The target is a PLAT domain-containing protein from Streptomyces.

Target sequence: MQLAQTSREYVRVSLTATGDNGNPVTATGPRLAFLAGNDNPGEDDWHDAETDDDGHARVLVGPDAIELDTGNYWVWITCTAGAEQPVERAGRLRIY

Starting nanobody, numbered sequentially rather than by an antibody scheme: QVQLVESGGGSVQPGGSLRLSCVVSGYTISKLNMGWFRQVPGKGLEWVSGIDSDDGDTYYADSVKGRFTISQDNAKNTVYLQMNSLKPEDTAMYYCAAAEVIEEENLLHFYWGKGTQVTVSS

Computed backbone of the complex, before any changes:
Amino acid sequence: MQLAQTSREYVRVSLTATGDNGNPVTATGPRLAFLAGNDNPGEDDWHDAETDDDGHARVLVGPDAIELDTGNYWVWITCTAGAEQPVERAGRLRIY
Amino acid sequence: QVQLVESGGGSVQPGGSLRLSCVVSGYTISKLNMGWFRQVPGKGLEWVSGIDSDDGDTYYADSVKGRFTISQDNAKNTVYLQMNSLKPEDTAMYYCAAAEVIEEENLLHFYWGKGTQVTVSS
Repeated sequence: MQLAQTSREYVRVSLTATGDNGNPVTATGPRLAFLAGNDNPGEDDWHDAETDDDGHARVLVGPDAIELDTGNYWVWITCTAGAEQPVERAGRLRIY
Repeated sequence: QVQLVESGGGSVQPGGSLRLSCVVSGYTISKLNMGWFRQVPGKGLEWVSGIDSDDGDTYYADSVKGRFTISQDNAKNTVYLQMNSLKPEDTAMYYCAAAEVIEEENLLHFYWGKGTQVTVSS
């Protein structure tokens, strides 16, 4: 995933629980983090995401929003799904 | 439909070892960022380890580095977590997770399984 530093673009996430919990994803409190390091985000690293009508979580990245310096980042995702709080280092983001 | 099924959990004494497995169906793991996270009842979430699909590099939380090893077998569509030198603090429900990047949409698909319990106690 690549974004220009001067661009204002959404980063979006589709959330899917699988296996024996059996329920469609009713995820609440979706959050994203953008970190250069390789370990878990801290409490202050998370940005609250909005959920759209299609069930995607999204945050706006760019000027006057989440501002990132040029460089390489990991995209982190978390949410609440019942008793579960999944977390993943989900992919790479380059700001150029 | 992508499904992730964990197995290999159980009870061990401190210093013991377990190997977790995650069998994936409905998609090939070679195109996914596979990982493990864990959750302790009444505690926060913690990402444990992951494999980057672009280069196959492995990554670990500092809390498990040197003790845990993530690997995958693309022919079996399976991800493993080898856990050595287990401590009581490693007691948790362990979940397999996967992410796929859809670059033209700035979209991540995020999947997780039902978990497998690991208990480390005297």

All structures and binding effects described here are computed, not measured.

The first round makes Tyr111→Asn in the binder's CDR3, where the tyrosine rests against target Thr16. Predicted affinity falls, and the starting design remains the running best. Asparagine only grazes Thr16, probably because it is too short to cover the surface the ring did.

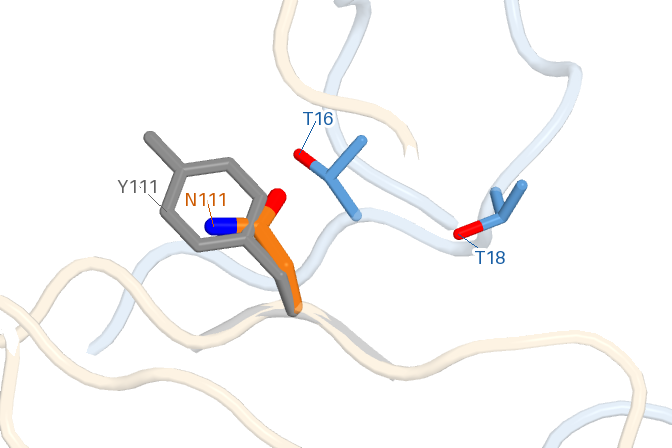
Tyr111→Asn, with the old side chain in gray, the new one in orange, and target Thr16 and Thr18 in blue. Each close-up shows one of several predicted models, with close polar atoms joined by dashes; the description keeps to bonds found in a majority of the models.

Round two pairs His109→Asn with Phe110→Leu in CDR3. The histidine lies against target Ser14, while the phenylalanine contacts target Leu15, Ile77, Pro86, Val87 and Glu88. Predicted affinity rises, and both substitutions enter the running best. Asn109 hardly reaches Ser14. Leu110 gives up Pro86 and Val87 but keeps the other contacts, along with backbone hydrogen bonds to target Ser14 and Thr16. Leucine may fit more easily between the target's strands, though neither substitution can be credited alone.

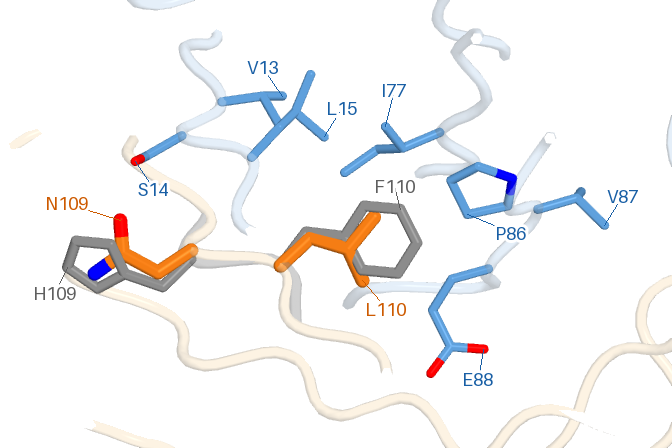
His109→Asn and Phe110→Leu near target Ser14, Leu15, Ile77 and Glu88.

Next come Tyr59→Gln in CDR2 and Glu103→Phe in CDR3. The tyrosine touches target Asn38, Trp74 and Arg89 and hydrogen-bonds to Arg92; the glutamate hydrogen-bonds to the backbone of target Met1. The pair is predicted to be strongly deleterious. Glutamine only skims Asn38 and Arg89, and phenylalanine meets Met1 without a hydrogen bond. Either loss could be responsible.

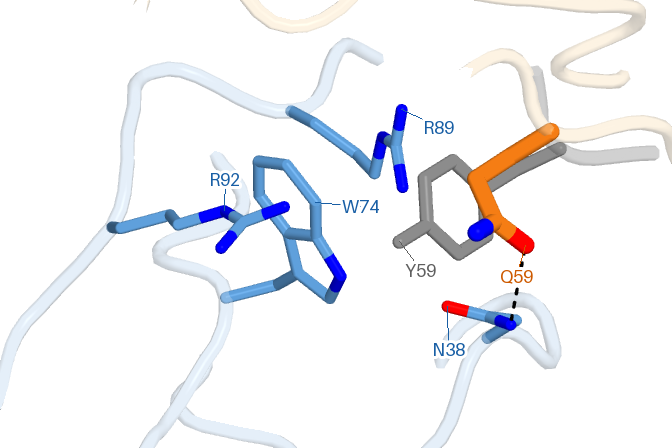
Tyr59→Gln beside target Asn38, Trp74, Arg89 and Arg92.

Round four combines Tyr59→Asn, removing the same ring from target Trp74 and Arg89, with Leu110→Arg, replacing the side chain against target Leu15, Ile77 and Glu88. Predicted affinity falls sharply. No reliable bound arrangement emerges, so new contacts cannot be assigned. Placing a long, charged side chain among hydrophobic neighbors is one plausible cost.

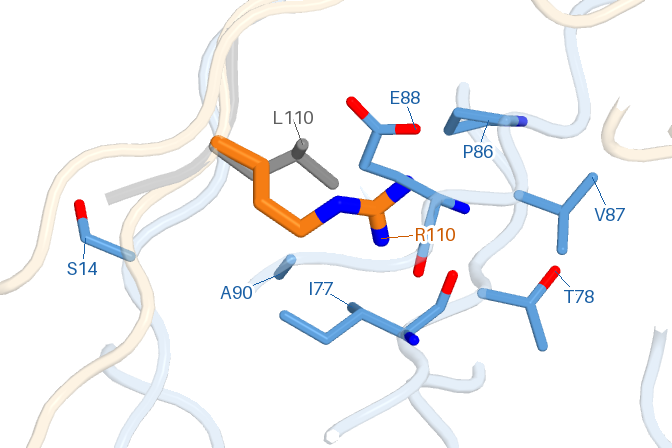
Leu110→Arg, overlaid on the earlier design's pose, with target Ser14, Ile77, Glu88 and Ala90.

Round five tests Leu108→Thr. This CDR3 leucine sits among target Met1, Val13, Val75, Ile77 and Ala90. The result is a large fall in predicted affinity. Threonine keeps the backbone pairing with target Arg12 and Ser14 and adds a hydrogen bond to the Ala90 backbone, but its packing shrinks to Ala90 alone. A polar bond apparently cannot repay leaving this hydrophobic pocket underfilled.

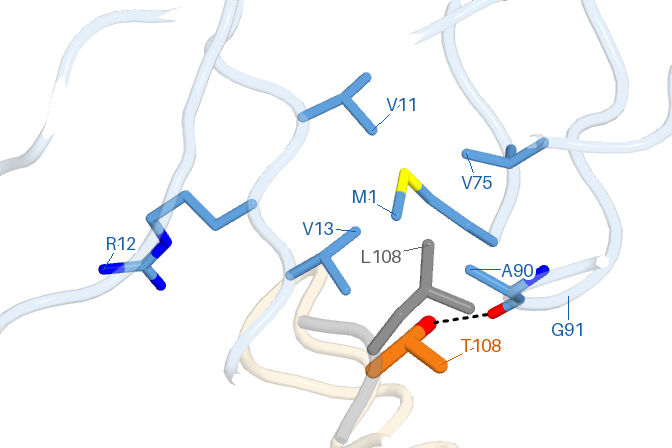
Leu108→Thr among target Met1, Val13, Val75 and Ala90.

In round six, CDR3 receives Val101→Ala and Glu103→Lys. The valine only brushes target Ala90 and Gly91, while the glutamate bonds to the target's Met1 backbone. Together they are predicted to be highly deleterious. Both new side chains make only faint contact. Lysine cannot accept a hydrogen bond as glutamate does, which may explain the loss, although the alanine could also contribute.

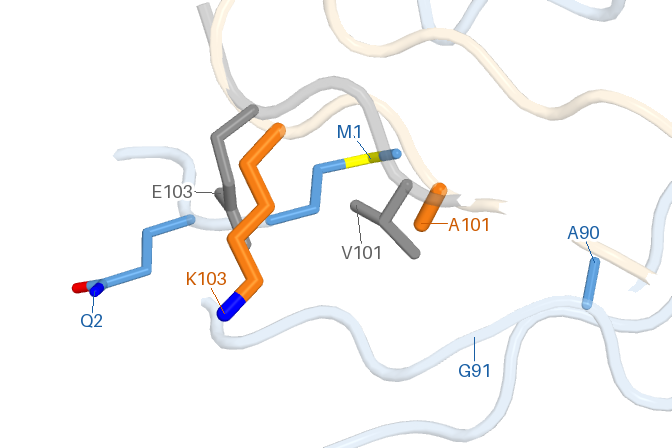
Val101→Ala and Glu103→Lys with target Met1, Gln2, Ala90 and Gly91.

Round seven joins Tyr59→Leu, on the target's Asn38, Trp74 and Arg89 surface, to Leu108→Phe, in the pocket around target Val75. The combination is predicted to be neutral, and the running best is unchanged. Leu59 contacts target Asn38, Trp76 and Arg89. Phe108 keeps most pocket contacts, exchanging target Val13 for Val11 and Gly91. Both sites may accept other hydrophobic residues, or a gain at one may mask a loss at the other.

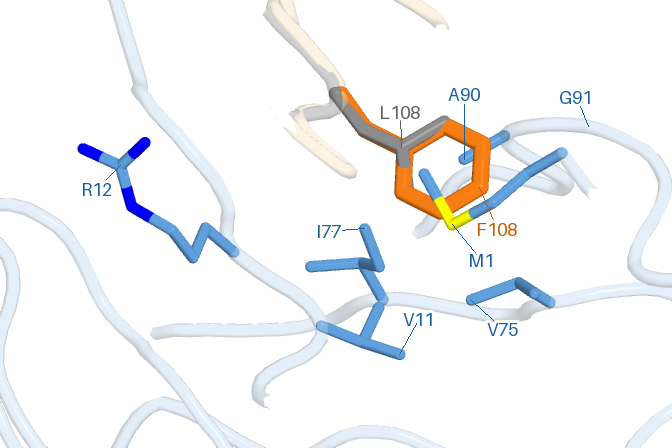
Leu108→Phe among target Met1, Val11, Val75, Ile77, Ala90 and Gly91.

Asn106→Lys, in round eight, alters a CDR3 residue that touches target Met1 and hydrogen-bonds to target Glu9. Predicted affinity falls. Lysine retains the backbone pairing with target Arg12 and lies along target Met1 and Leu3, but forms no salt bridge to replace the Glu9 bond. A short, well-placed polar group seems to matter more here than opposite charge.

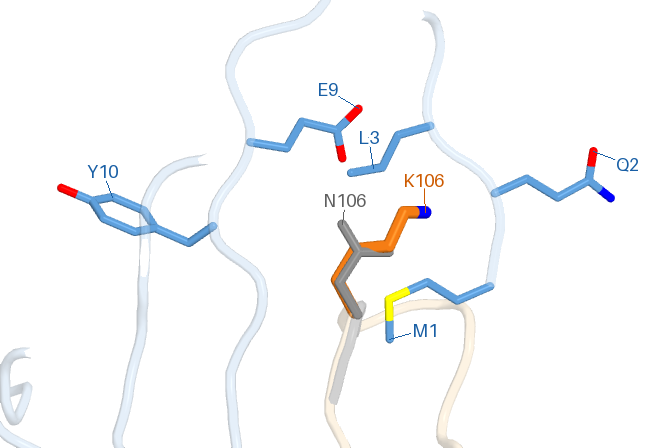
Asn106→Lys near target Met1, Leu3 and Glu9.

Round nine moves to CDR1 with Asn33→Leu. The asparagine hydrogen-bonds to the backbone of target Ala90. Predicted affinity falls steeply. Leucine finds target Trp74, but its side chain cannot hydrogen-bond, and binder Gln39 and Trp47 lose contacts elsewhere. The asparagine may therefore help seat the wider interface.

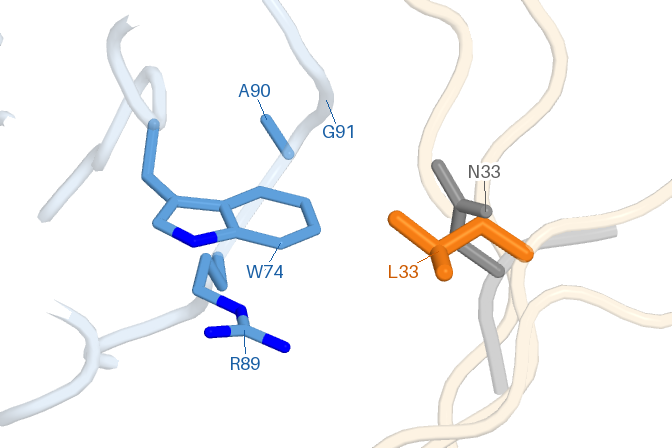
Asn33→Leu beside target Trp74, Arg89, Ala90 and Gly91.

Round ten tries Tyr59→Arg with Val101→Pro, replacing the ring against target Trp74 and the valine at the edge of target Ala90 and Gly91. This is predicted to be strongly deleterious. Arg59 hydrogen-bonds to target Asn38 but loses Trp74 and Arg92, and Pro101 makes no lasting contact. Positive charge near the target's arginines may be unfavorable, and proline may distort CDR3.

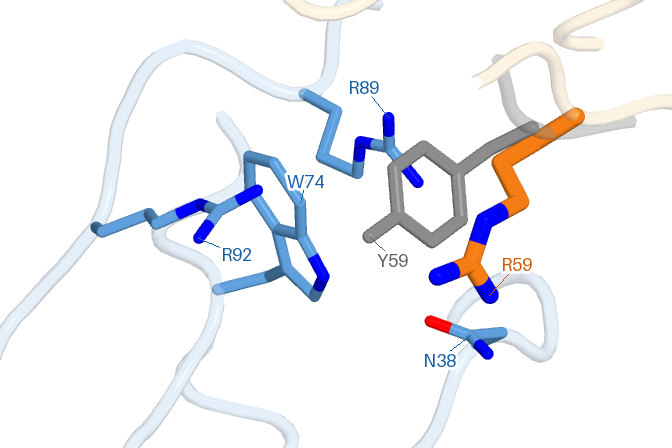
Tyr59→Arg with target Asn38, Trp74, Arg89 and Arg92.

In round eleven, Gly35→Glu accompanies Tyr59→Asn. The CDR1 glycine just reaches target Glu88, while the tyrosine spans target Asn38, Trp74, Arg89 and Arg92. Predicted affinity falls a long way. Glu35 gains a salt bridge to Arg89, but Asn59 keeps only Asn38, and binder Asn33 loses its bond to target Ala90. Crowding at the former glycine, loss of the ring, or both may outweigh the new charge pair.

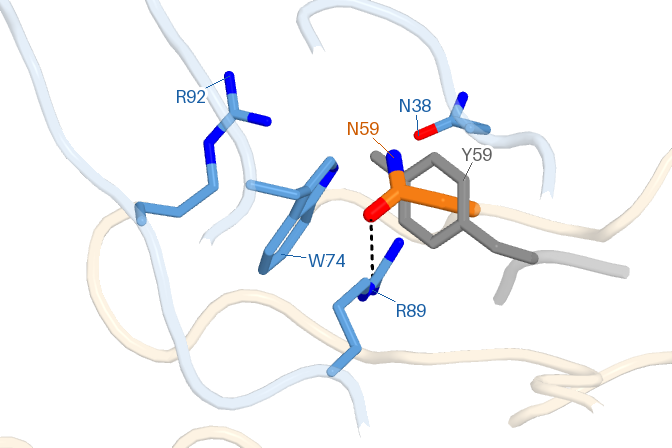
Tyr59→Asn near target Asn38, Trp74, Arg89 and Arg92.

Round twelve makes Glu103→Trp and Tyr111→Thr, at residues that respectively bond to the target's Met1 backbone and cover its Thr16. A large fall in predicted affinity follows. Tryptophan leans on Met1 without the hydrogen bond, and threonine scarcely meets target Thr16 and Thr18. Both losses echo earlier rounds, so each may contribute.

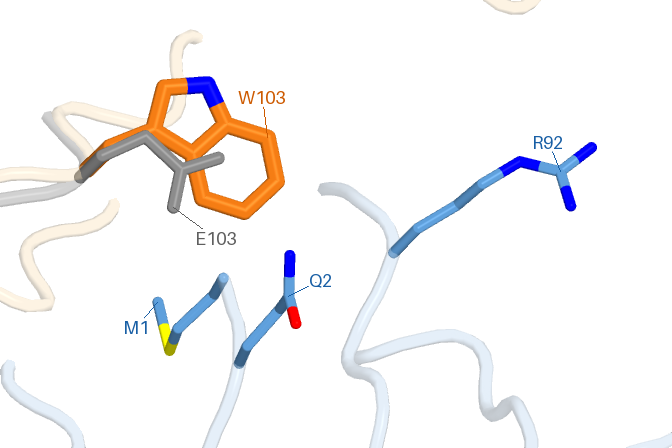
Glu103→Trp beside target Met1, Gln2 and Arg92.

Round thirteen, Asn33→Tyr, returns to the binder residue bonded to the target's Ala90 backbone. It is predicted to be severely deleterious. The ring settles against target Gly91, the Ala90 bond disappears, and binder Gln39 loses its bonds to target Ala83 and Gln85. As with leucine, new packing seems a poor replacement for a small amide in the proper place.

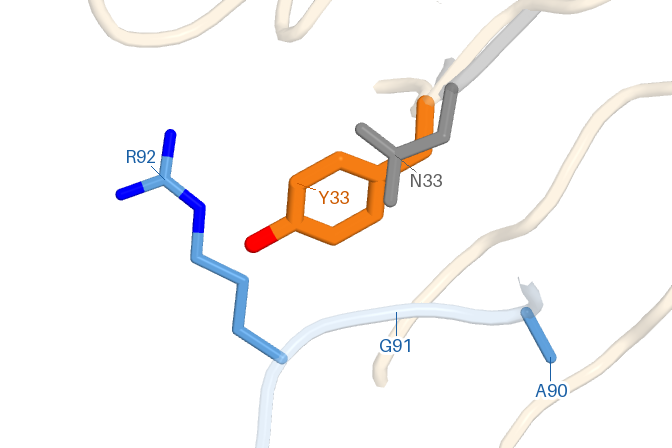
Asn33→Tyr with target Ala90, Gly91 and Arg92.

Round fourteen introduces Leu110→Pro. The leucine touches target Leu15, Ile77 and Glu88, and its backbone pairs with target Ser14 and Thr16. Predicted affinity falls sharply. The pairing vanishes, proline makes only glancing contacts, and the binder shifts on the target. Proline lacks a backbone amide hydrogen and restricts the chain's shape, which likely prevents CDR3 from lying along the target strand.

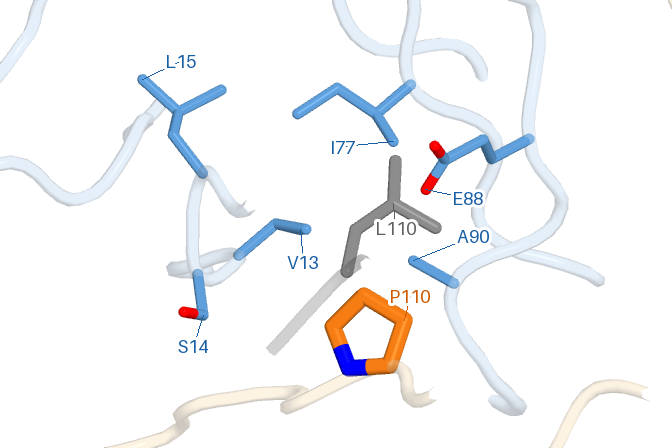
Leu110→Pro among target Val13, Ser14, Leu15, Ile77 and Glu88.

In round fifteen, Glu105→Tyr replaces a CDR3 residue that forms a salt bridge with target Arg12. The substitution is predicted to be deleterious. The backbone hydrogen bond to Arg12 survives but the salt bridge does not, suggesting that negative charge is useful here.

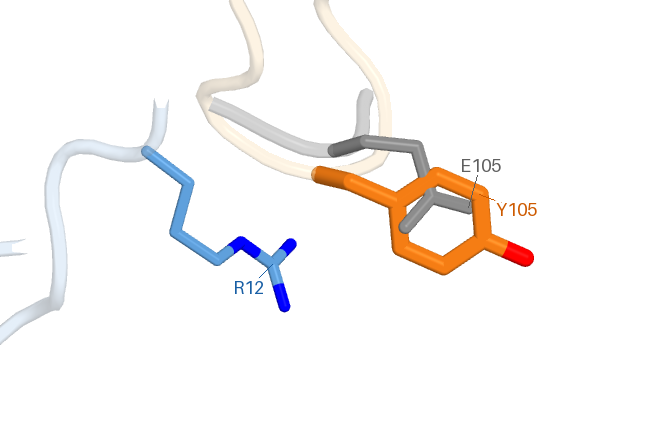
Glu105→Tyr beside target Arg12.

Round sixteen makes Asp52→Gln in CDR2, where the aspartate touches target Trp74 and forms a salt bridge with target Arg92. Predicted affinity rises, and this becomes the running best. Glutamine keeps Trp74 and gives up the salt bridge, so its contacts do not explain the gain. Binder Asp54 and Asp55 both pair with Arg92 in this design, and removing a neighboring acid may ease repulsion within the loop.

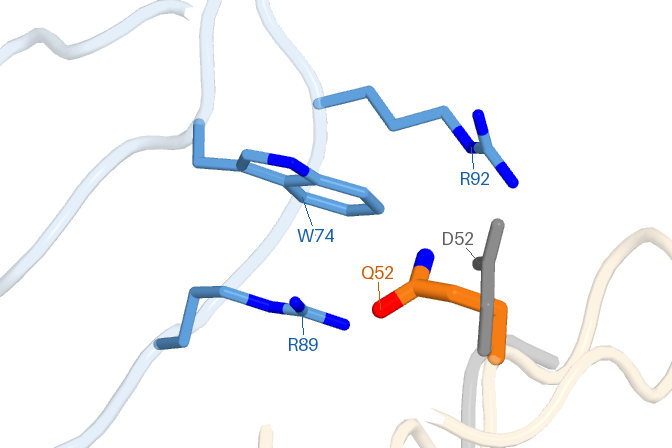
Asp52→Gln with target Trp74, Arg89 and Arg92.

The best design overall carries Asp52→Gln, His109→Asn and Phe110→Leu, and its predicted affinity is far above that of the start.

Final sequence: QVQLVESGGGSVQPGGSLRLSCVVSGYTISKLNMGWFRQVPGKGLEWVSGIQSDDGDTYYADSVKGRFTISQDNAKNTVYLQMNSLKPEDTAMYYCAAAEVIEEENLLNLYWGKGTQVTVSS

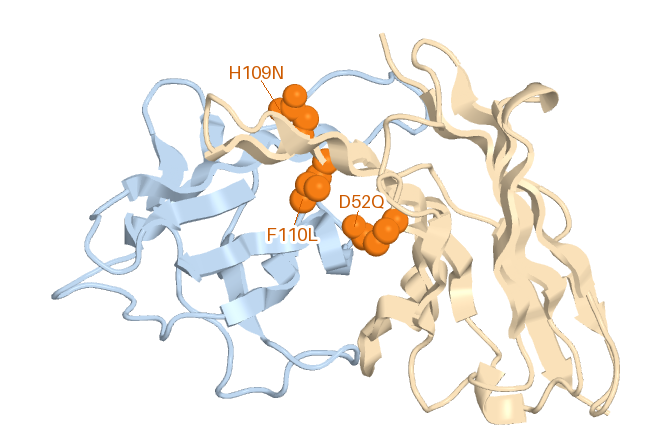
The final complex, with the target in pale blue, the binder in pale orange, and the substituted side chains as orange spheres.

The predictions favor a binder whose backbone, at Asn106, Leu108, Leu110 and Trp112, pairs with the target from Arg12 to Thr18. Binder position 108 suits a sizeable hydrophobic side chain, and 110 suits leucine, tested alongside Asn109. Nearby, they favor binder Glu105 for target Arg12, Asn106 for target Glu9 and Tyr111 for target Thr16. Outside CDR3, they favor Asn33 against the target's Ala90 backbone and neutral Gln52 against its Trp74, with neighboring aspartates serving its Arg92. A bulky, uncharged residue at binder position 59 and glutamate at 103 also appear preferred, though neither was changed alone. The binder's framework residues Phe37, Gln39, Leu45 and Trp47 hold the target region from Ala83 to Arg89 and remain untested.

The predictions disfavor proline, and possibly arginine, at binder position 110, small polar residues at 108 or 111, and trading the hydrogen bonds of Asn33 or Asn106 for extra packing.